# Nanobody variants against a Sphingomonadaceae DUF3703 domain-containing protein

Target sequence: MITSTAKPLTRTIVAPLLRDQYRLFRESSRTGDEAAAWRALEWEHILSQPYMGAHLASHWHMFRYAIELGDSREAAGQVVRFLLVPLGSLTGRLPAGNNGRARVSAFDPMPMPEGLAVLIEAARSAAERDA

Starting nanobody, numbered sequentially: QVQLVESGGGLVRTGGSLRLSCAASGSVFGQAIIKWYRQAPGLQREWIATIISYELIVYASSVEGRFTGSRENEETVYLYLNNLEPEDTAVYYCEVHNYVEGKTYWGQGTQVTVSS

Predicted structure:
């Protein structure tokens, strides 16, 4: 038996988490907390990767925010990332933990942020409770 | 300093309803997992619900179907208590774990008393 690995969260569990990260992004950007805003968008990206529609939306959100900030390098990179999404989905090459930022290779796995790991584990445990 | 304040408790008859709230100074709830607990005097604290996100909430089997949690904004969460029974009598507490800070906060509790 190959060692067990954690299963991906189902869409039913992921969808609320995605909406929560986008809500956090909107509030953080409204108050001018750029670091928190990018963290929320990065976490949205990490969660969205298995779902093509959500993955595309994640890059659209990053693109729009980069435009708001006047960051042309990030904005251009997000266009490239957006166009790469169908390729990643069709090939199944979706690097775990990739934060979606333009200066990170689209193909590099990254360590899961500790706070996001806590959130994912809480959601996984909720999904595994006896119903 | 973050201060958590539970409120909304009181005396209610069997079958009644209450809404508890947990409020904090600052935007601590936006990056947090919130748990509700209750404790009758002299007994162990009982977990009731965990609010993981605005829409993802898990309940203990003892209260599922009767209690509903919600997260309204960055400063307030609620616990709706419906079809209350005398065994629901307890002090109700919220716990907030901010997973970006790695810190946990507690309130002082709010008393719920359900009369026969």
């Amino acid at each position: 038996m190959i060692t067990s690995t954690a299963k991906p969260l189902t869409r039913t569990i992921v969808a609320p988490l995605l909406r929560d990260q986008y809500r956090l992004f909107r509030e953080s950007s409204r108050t001018g907390d750029e670091a928190a805003a990018w963290r929320a968008l990065e976490w949205e990206h990490i969660l969205s990767q298995p779902y093509m529609g959500a993955h595309l939306a994640s890059h659209w959100h990053m693109f729009r925010y980069a435009i708001e900030l006047g960051d042309s390098r990030e904005a251009a990179g997000q266009v490239v990332r957006f166009l790469l999404v169908p390729l990643g989905s069709l090939t199944g090459r979706l690097p775990a933990g990739n934060n979606g930022r333009a200066r990170v290779s689209a193909f590099d796995p990254m360590p899961m942020p500790e706070g996001l790991a806590v959130l994912i584990e809480a959601a996984r445990s909720a999904a595994e409770r006896d119903a | 300093q973050v201060q958590l304040v539970e409120s909304g408790g009181g005396l209610v008859r069997t079958g009644g309803s209450l809404r508890l709230s947990c409020a904090a100074s600052g935007s601590v709830f936006g990056q947090a997992i919130i748990k509700w607990y209750r404790q009758a005097p002299g007994l162990q604290r009982e977990w009731i619900a965990t609010i993981i996100s605005y829409e993802l909430i898990v309940y203990a089997s003892s209260v599922e179907g009767r209690f509903t949690g919600s997260r309204e904004n960055e400063e307030t969460v609620y616990l709706y208590l419906n079809n209350l029974e005398p065994e629901d009598t307890a002090v109700y507490y919220c716990e907030v774990h901010n997973y970006v800070e790695g810190k946990t906060y507690w309130g002082q509790g709010t008393q719920v008393t359900v009369s026969s």

All structures and outcomes were computed, and none was confirmed by experiment.

## p.Ile52Leu + p.Ser53Arg + p.Tyr54Trp + p.Tyr59Leu

In the binder's CDR2 loop, Ile52, Ser53 and Tyr54 rested against target Ala122, Asp20 and Arg23, respectively, while Tyr59 grazed target Arg129. With these mutations, predicted binding came out weaker than for the starting design. The variant could not be placed reliably, leaving the cause unresolved.

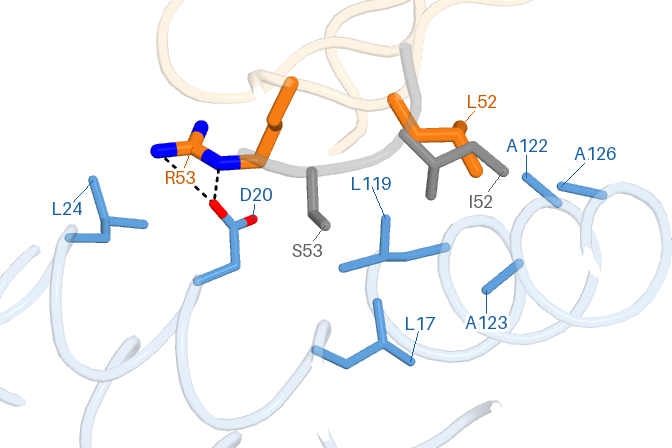
Mutations p.Ile52Leu + p.Ser53Arg near target Asp20 and Ala122, with old side chains gray, new ones orange and target residues blue. Each close-up shows one of several predicted models, with close polar atoms joined by dashes; the discussion ignores those that don't recur across predictions.

## p.Gly30Arg + p.His97Leu

Binder Gly30, in CDR1, lightly touched target Asp20 and Leu24, and His97, in CDR3, had no steady partner. The predicted effect on binding was favorable, and both mutations were carried forward. Binder Arg30 and Gln31 now lay against target Leu24, while Leu97 brushed target Val118. Better coverage of these nonpolar residues probably helped, although neither mutation was tested alone.

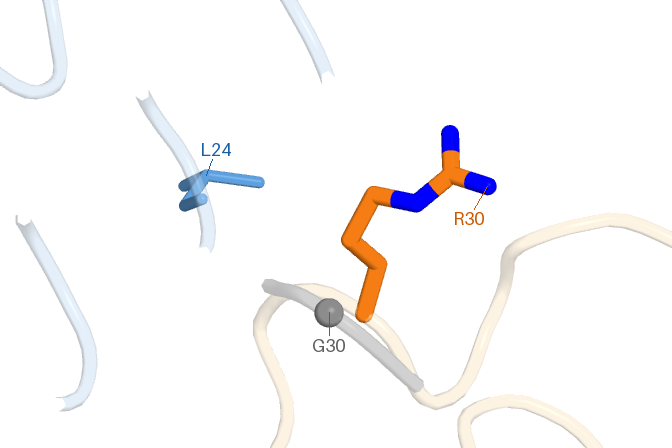
Mutation p.Gly30Arg beside target Leu24.

## p.Ser53Trp + p.Tyr54Lys

Binder Ser53 skimmed target Pro16 and Asp20, and Tyr54 leaned on target Arg23. The variant showed greatly reduced predicted binding relative to the best design so far. Binder Trp53 pressed against target Pro16 and Asp20, but Lys54 found no partner and Leu56 left target Ala123. Placing a positive charge near an arginine may have hurt, as may the bulk of tryptophan.

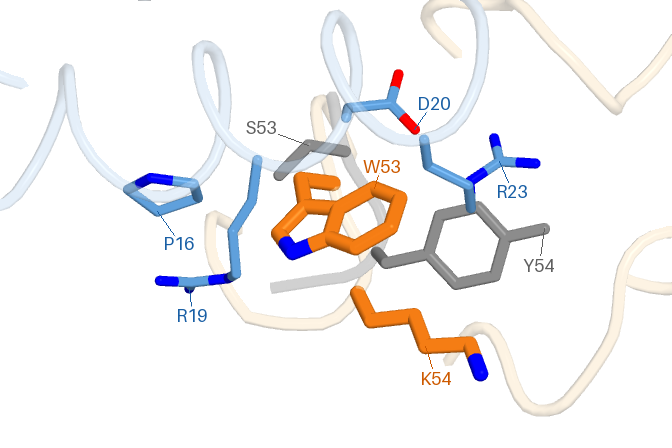
Mutations p.Ser53Trp + p.Tyr54Lys with target Pro16, Asp20 and Arg23.

## p.Ile52Phe + p.Tyr54Asp + p.Leu56Tyr + p.Val100Trp

Binder Ile52 contacted target Ala122, Tyr54 met target Arg23, Leu56 spanned target Ile13 and Ala123, and Val100 grazed target Trp43. This sequence was predicted to bind far more loosely. No dependable pose emerged, so crowding by the larger aromatic side chains remained a conjecture.

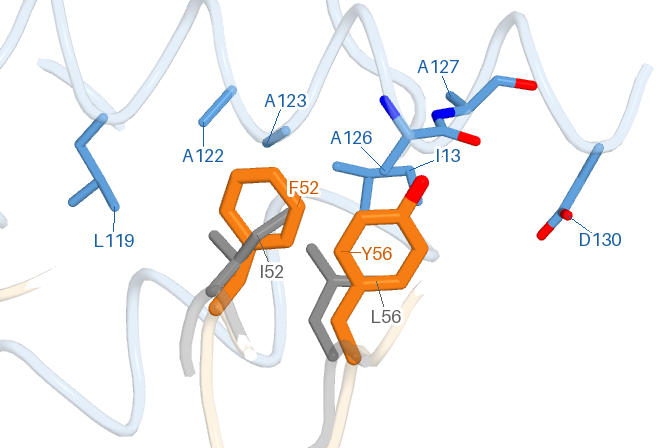
Mutations p.Ile52Phe + p.Leu56Tyr laid onto the earlier pose, near target Ile13, Ala122 and Ala123.

## p.Arg30Phe + p.Ile33Phe + p.Ile52Leu + p.Leu56Val

Binder Arg30 covered target Leu24, Ile33 and Ile52 shared target Ala122, and Leu56 met target Ile13 and Ala123. Introducing these mutations was predicted to weaken binding sharply. The modelled complex was too uncertain to suggest which was responsible.

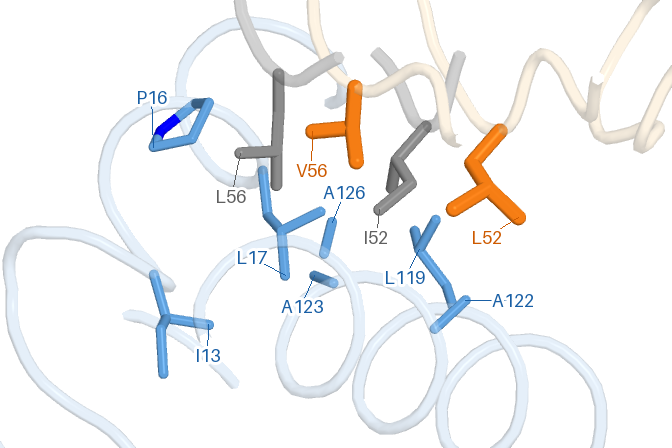
Mutations p.Ile52Leu + p.Leu56Val near target Ile13, Ala122 and Ala123.

## p.Glu55Met

Binder Glu55, in CDR2, lay along target Arg19 and formed a salt bridge with it. The variant was predicted to engage the target less strongly than the best design so far. Binder Met55 settled against target Pro16 instead. Losing the charge pair apparently outweighed gains elsewhere, including a hydrogen bond from binder Ser53 to target Asp20.

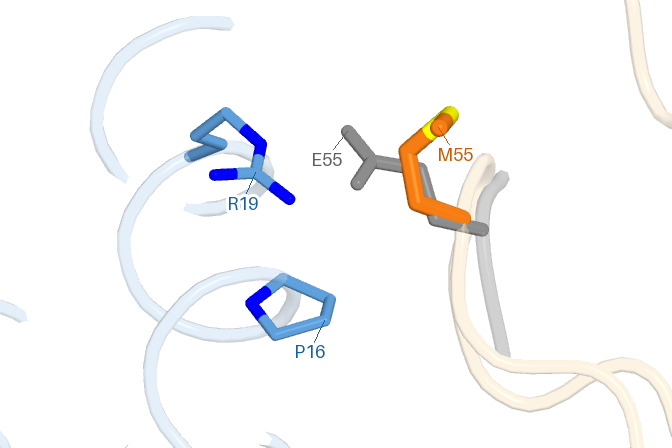
Mutation p.Glu55Met with target Pro16 and Arg19.

## p.Arg30Val + p.Ile33Gln + p.Tyr59Gln + p.Tyr99Phe

Binder Arg30 and Ile33 contacted target Leu24 and Ala122, respectively, and Tyr59 made a backbone hydrogen bond with target Arg129. Binder Tyr99 nestled among target Trp43, Gly115, Val118 and Leu119. With these mutations, computed binding came out weaker.

Binder Val30 and Phe99 kept their predecessors' partners, but Gln33 only grazed target Ala122 and Gln59 lost contact. Binder Gln31 shifted from target Leu24 to Gln21, Arg39 and Trp43. Polar glutamine may have suited the nonpolar surface at target Ala122 poorly, but its effect was not isolated.

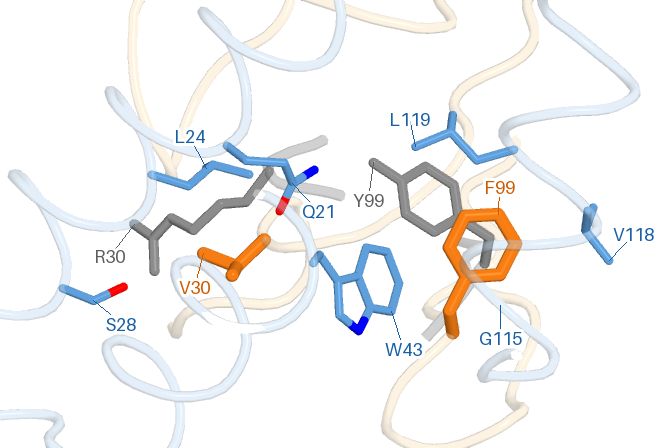
Mutations p.Arg30Val + p.Tyr99Phe with target Leu24, Trp43, Val118 and Leu119.

## p.Tyr99Asp

Binder Tyr99, in CDR3, occupied the hydrophobic patch formed by target Trp43, Gly115, Val118 and Leu119. The predicted effect on binding was strongly detrimental. Binder Asp99 made no steady contact, and a new salt bridge from binder Arg30 to target Asp33 came with an unfavorable approach to target Arg39. A short, charged side chain was probably unable to replace the ring's nonpolar surface.

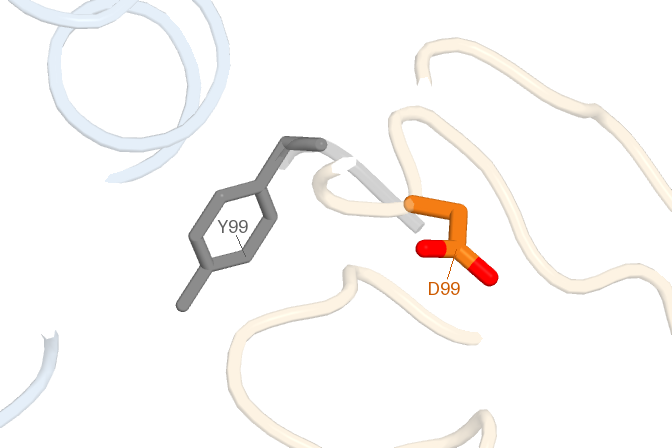
Mutation p.Tyr99Asp, with the old binder laid onto the new pose and no target residue near enough to draw.

## p.Ser53His + p.Val100Phe

Binder Ser53 lightly touched target Pro16 and Asp20, as Val100 did target Trp43. The variant showed greatly reduced predicted binding. Its placement was unreliable, so it remained unclear whether either site lacked room for a ring.

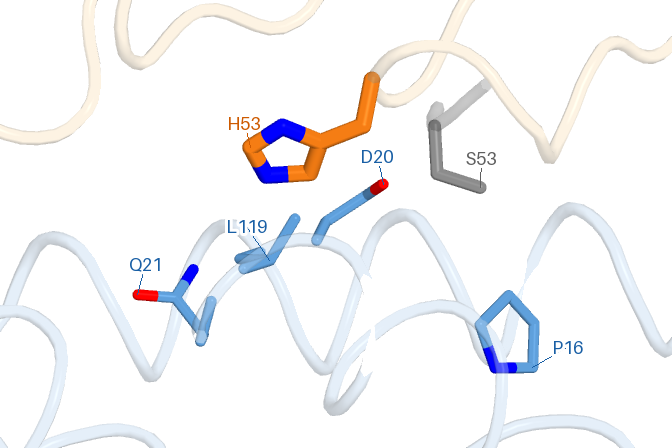
Mutation p.Ser53His near target Pro16, Asp20 and Gln21.

## p.Tyr99Trp

This mutation enlarged the binder ring lying against target Trp43, Gly115, Val118 and Leu119. The sequence was predicted to bind far more loosely. No trustworthy pose was obtained, but the result suggested that aromatic character was insufficient and that ring size or shape also mattered.

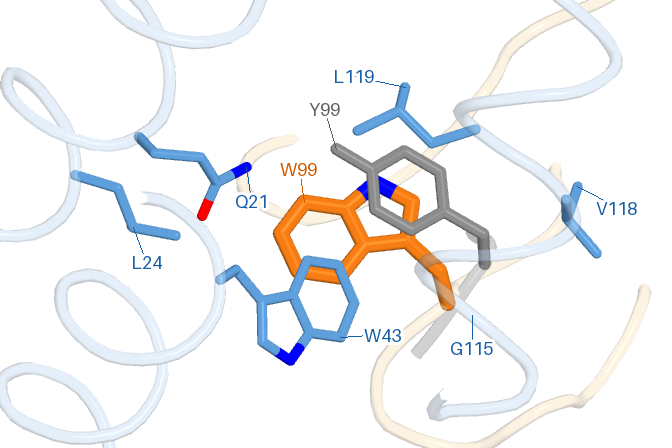
Mutation p.Tyr99Trp among target Trp43, Gly115, Val118 and Leu119.

## p.Gln31Tyr

Binder Gln31, in CDR1, rested on target Leu24. Introducing tyrosine was predicted to improve binding, and the mutation was carried forward. Binder Tyr31 kept that contact and added a hydrogen bond to target Arg39, while binder Ile33 reached target Leu119. Tyrosine likely suited this mixed surface because its ring could cover leucine while its hydroxyl reached a polar partner.

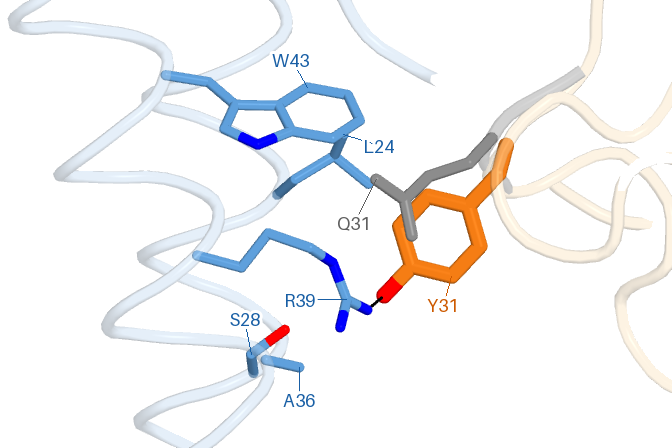
Mutation p.Gln31Tyr with target Leu24, Arg39 and Trp43.

## p.Tyr54Phe

This mutation removed the hydroxyl from binder Tyr54, which lay against target Arg23. The variant was predicted to engage the target about as strongly as the best design so far, and was not adopted. Binder Phe54 kept the contact, suggesting that the ring sufficed. The backbone hydrogen bond between binder Tyr59 and target Arg129 disappeared at no evident cost.

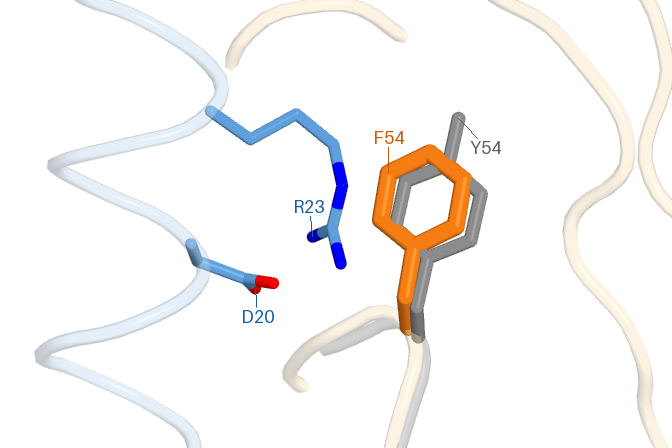
Mutation p.Tyr54Phe beside target Asp20 and Arg23.

## p.Arg30Asn + p.Leu56Ala

Binder Arg30 contacted target Leu24, and Leu56 bridged target Ile13 and Ala123. With both shortened, predicted binding came out weaker. Binder Asn30 still reached target Leu24, whereas Ala56 had no steady partner. Lost hydrophobic packing was a plausible cause, although removing the arginine could have contributed.

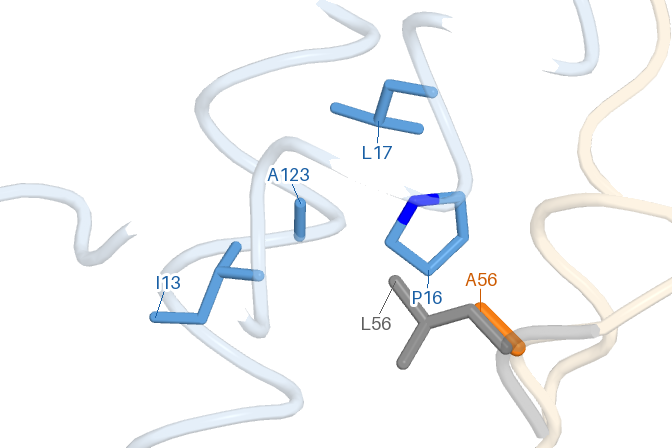
Mutation p.Leu56Ala near target Ile13 and Ala123.

## p.Tyr59Gln + p.Val100Tyr

Binder Tyr59 had a backbone hydrogen bond with target Arg129, and Val100 skimmed target Arg39 and Trp43. The computed effect on binding was detrimental. Binder Gln59 and Tyr100 only brushed target Arg129 and Arg39, respectively. These contacts explained little, since p.Tyr54Phe had lost the same hydrogen bond without penalty.

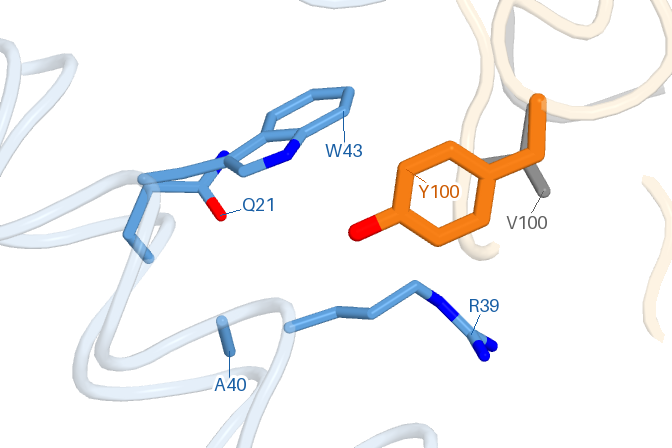
Mutation p.Val100Tyr near target Arg39 and Trp43.

## p.Val28Ile + p.Ser53Gly + p.Tyr54Phe + p.Glu55Asp

Binder Val28, in CDR1, had no steady contact. In CDR2, Ser53 grazed target Pro16 and Asp20, Tyr54 met target Arg23, and Glu55 contacted target Pro16 and paired with target Arg19. The variant showed improved predicted binding, and all its mutations were kept.

Binder Asp55 preserved the salt bridge, Phe54 stayed on target Arg23, Gly53 brushed target Asp20, and Ile28 remained unengaged. Binder Ile33, Thr50 and Ile52 gained packing against target Ala122, Ala126 and Ala123, respectively. Smaller CDR2 side chains may have let the binder settle closer to this helix, but no single mutation could be credited.

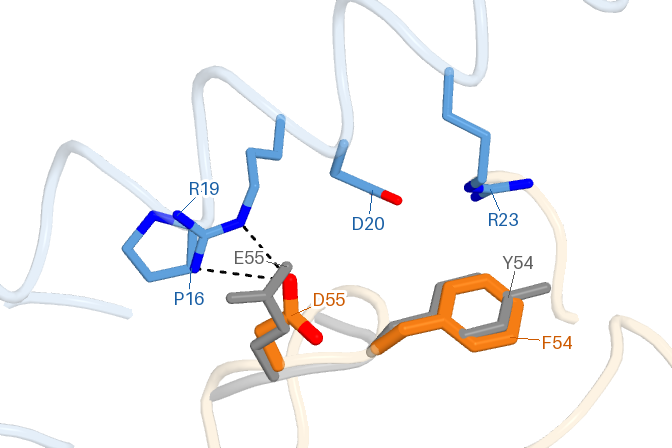
Mutations p.Tyr54Phe + p.Glu55Asp with target Pro16, Arg19 and Arg23.

## The resulting design and the target's preferences

The best design overall carried p.Val28Ile + p.Gly30Arg + p.Gln31Tyr + p.Ser53Gly + p.Tyr54Phe + p.Glu55Asp + p.His97Leu. It had a confidently modelled interface and was predicted to bind far better than the start.

Final sequence: QVQLVESGGGLVRTGGSLRLSCAASGSIFRYAIIKWYRQAPGLQREWIATIIGFDLIVYASSVEGRFTGSRENEETVYLYLNNLEPEDTAVYYCEVLNYVEGKTYWGQGTQVTVSS

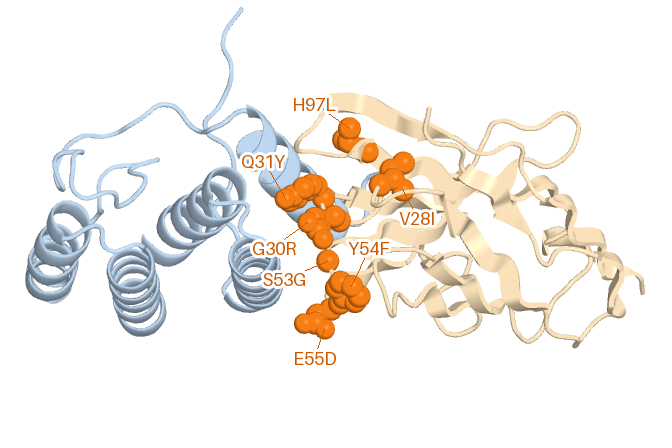
The final complex, with the target pale blue, the binder pale orange and side chains differing from the start as orange spheres.

The predictions favored nonpolar packing on the target's helices, supported by matched polar groups. Binder position 99 was best left as tyrosine, which in the final model lay against target Trp43 and Leu119 and hydrogen-bonded to target Gln21. Single mutations also supported binder Tyr31 between target Leu24 and Arg39, an acid at binder position 55 facing target Arg19, and either tyrosine or phenylalanine at binder position 54 against target Arg23.

Combined mutations gave less direct support to a small residue at binder position 53 and to aliphatic binder Ile33, Ile52, Leu56 and Leu97 along the target helix from Val118 to Ala123. The same applied to binder Arg30, which ended up covering target Leu24 and forming a salt bridge with target Glu27.

The predictions disfavored aspartate or tryptophan at binder position 99 and methionine at 55. More tentatively, they argued against bulky residues at binder positions 53 and 100, a charge at 54, and a shorter side chain at 56.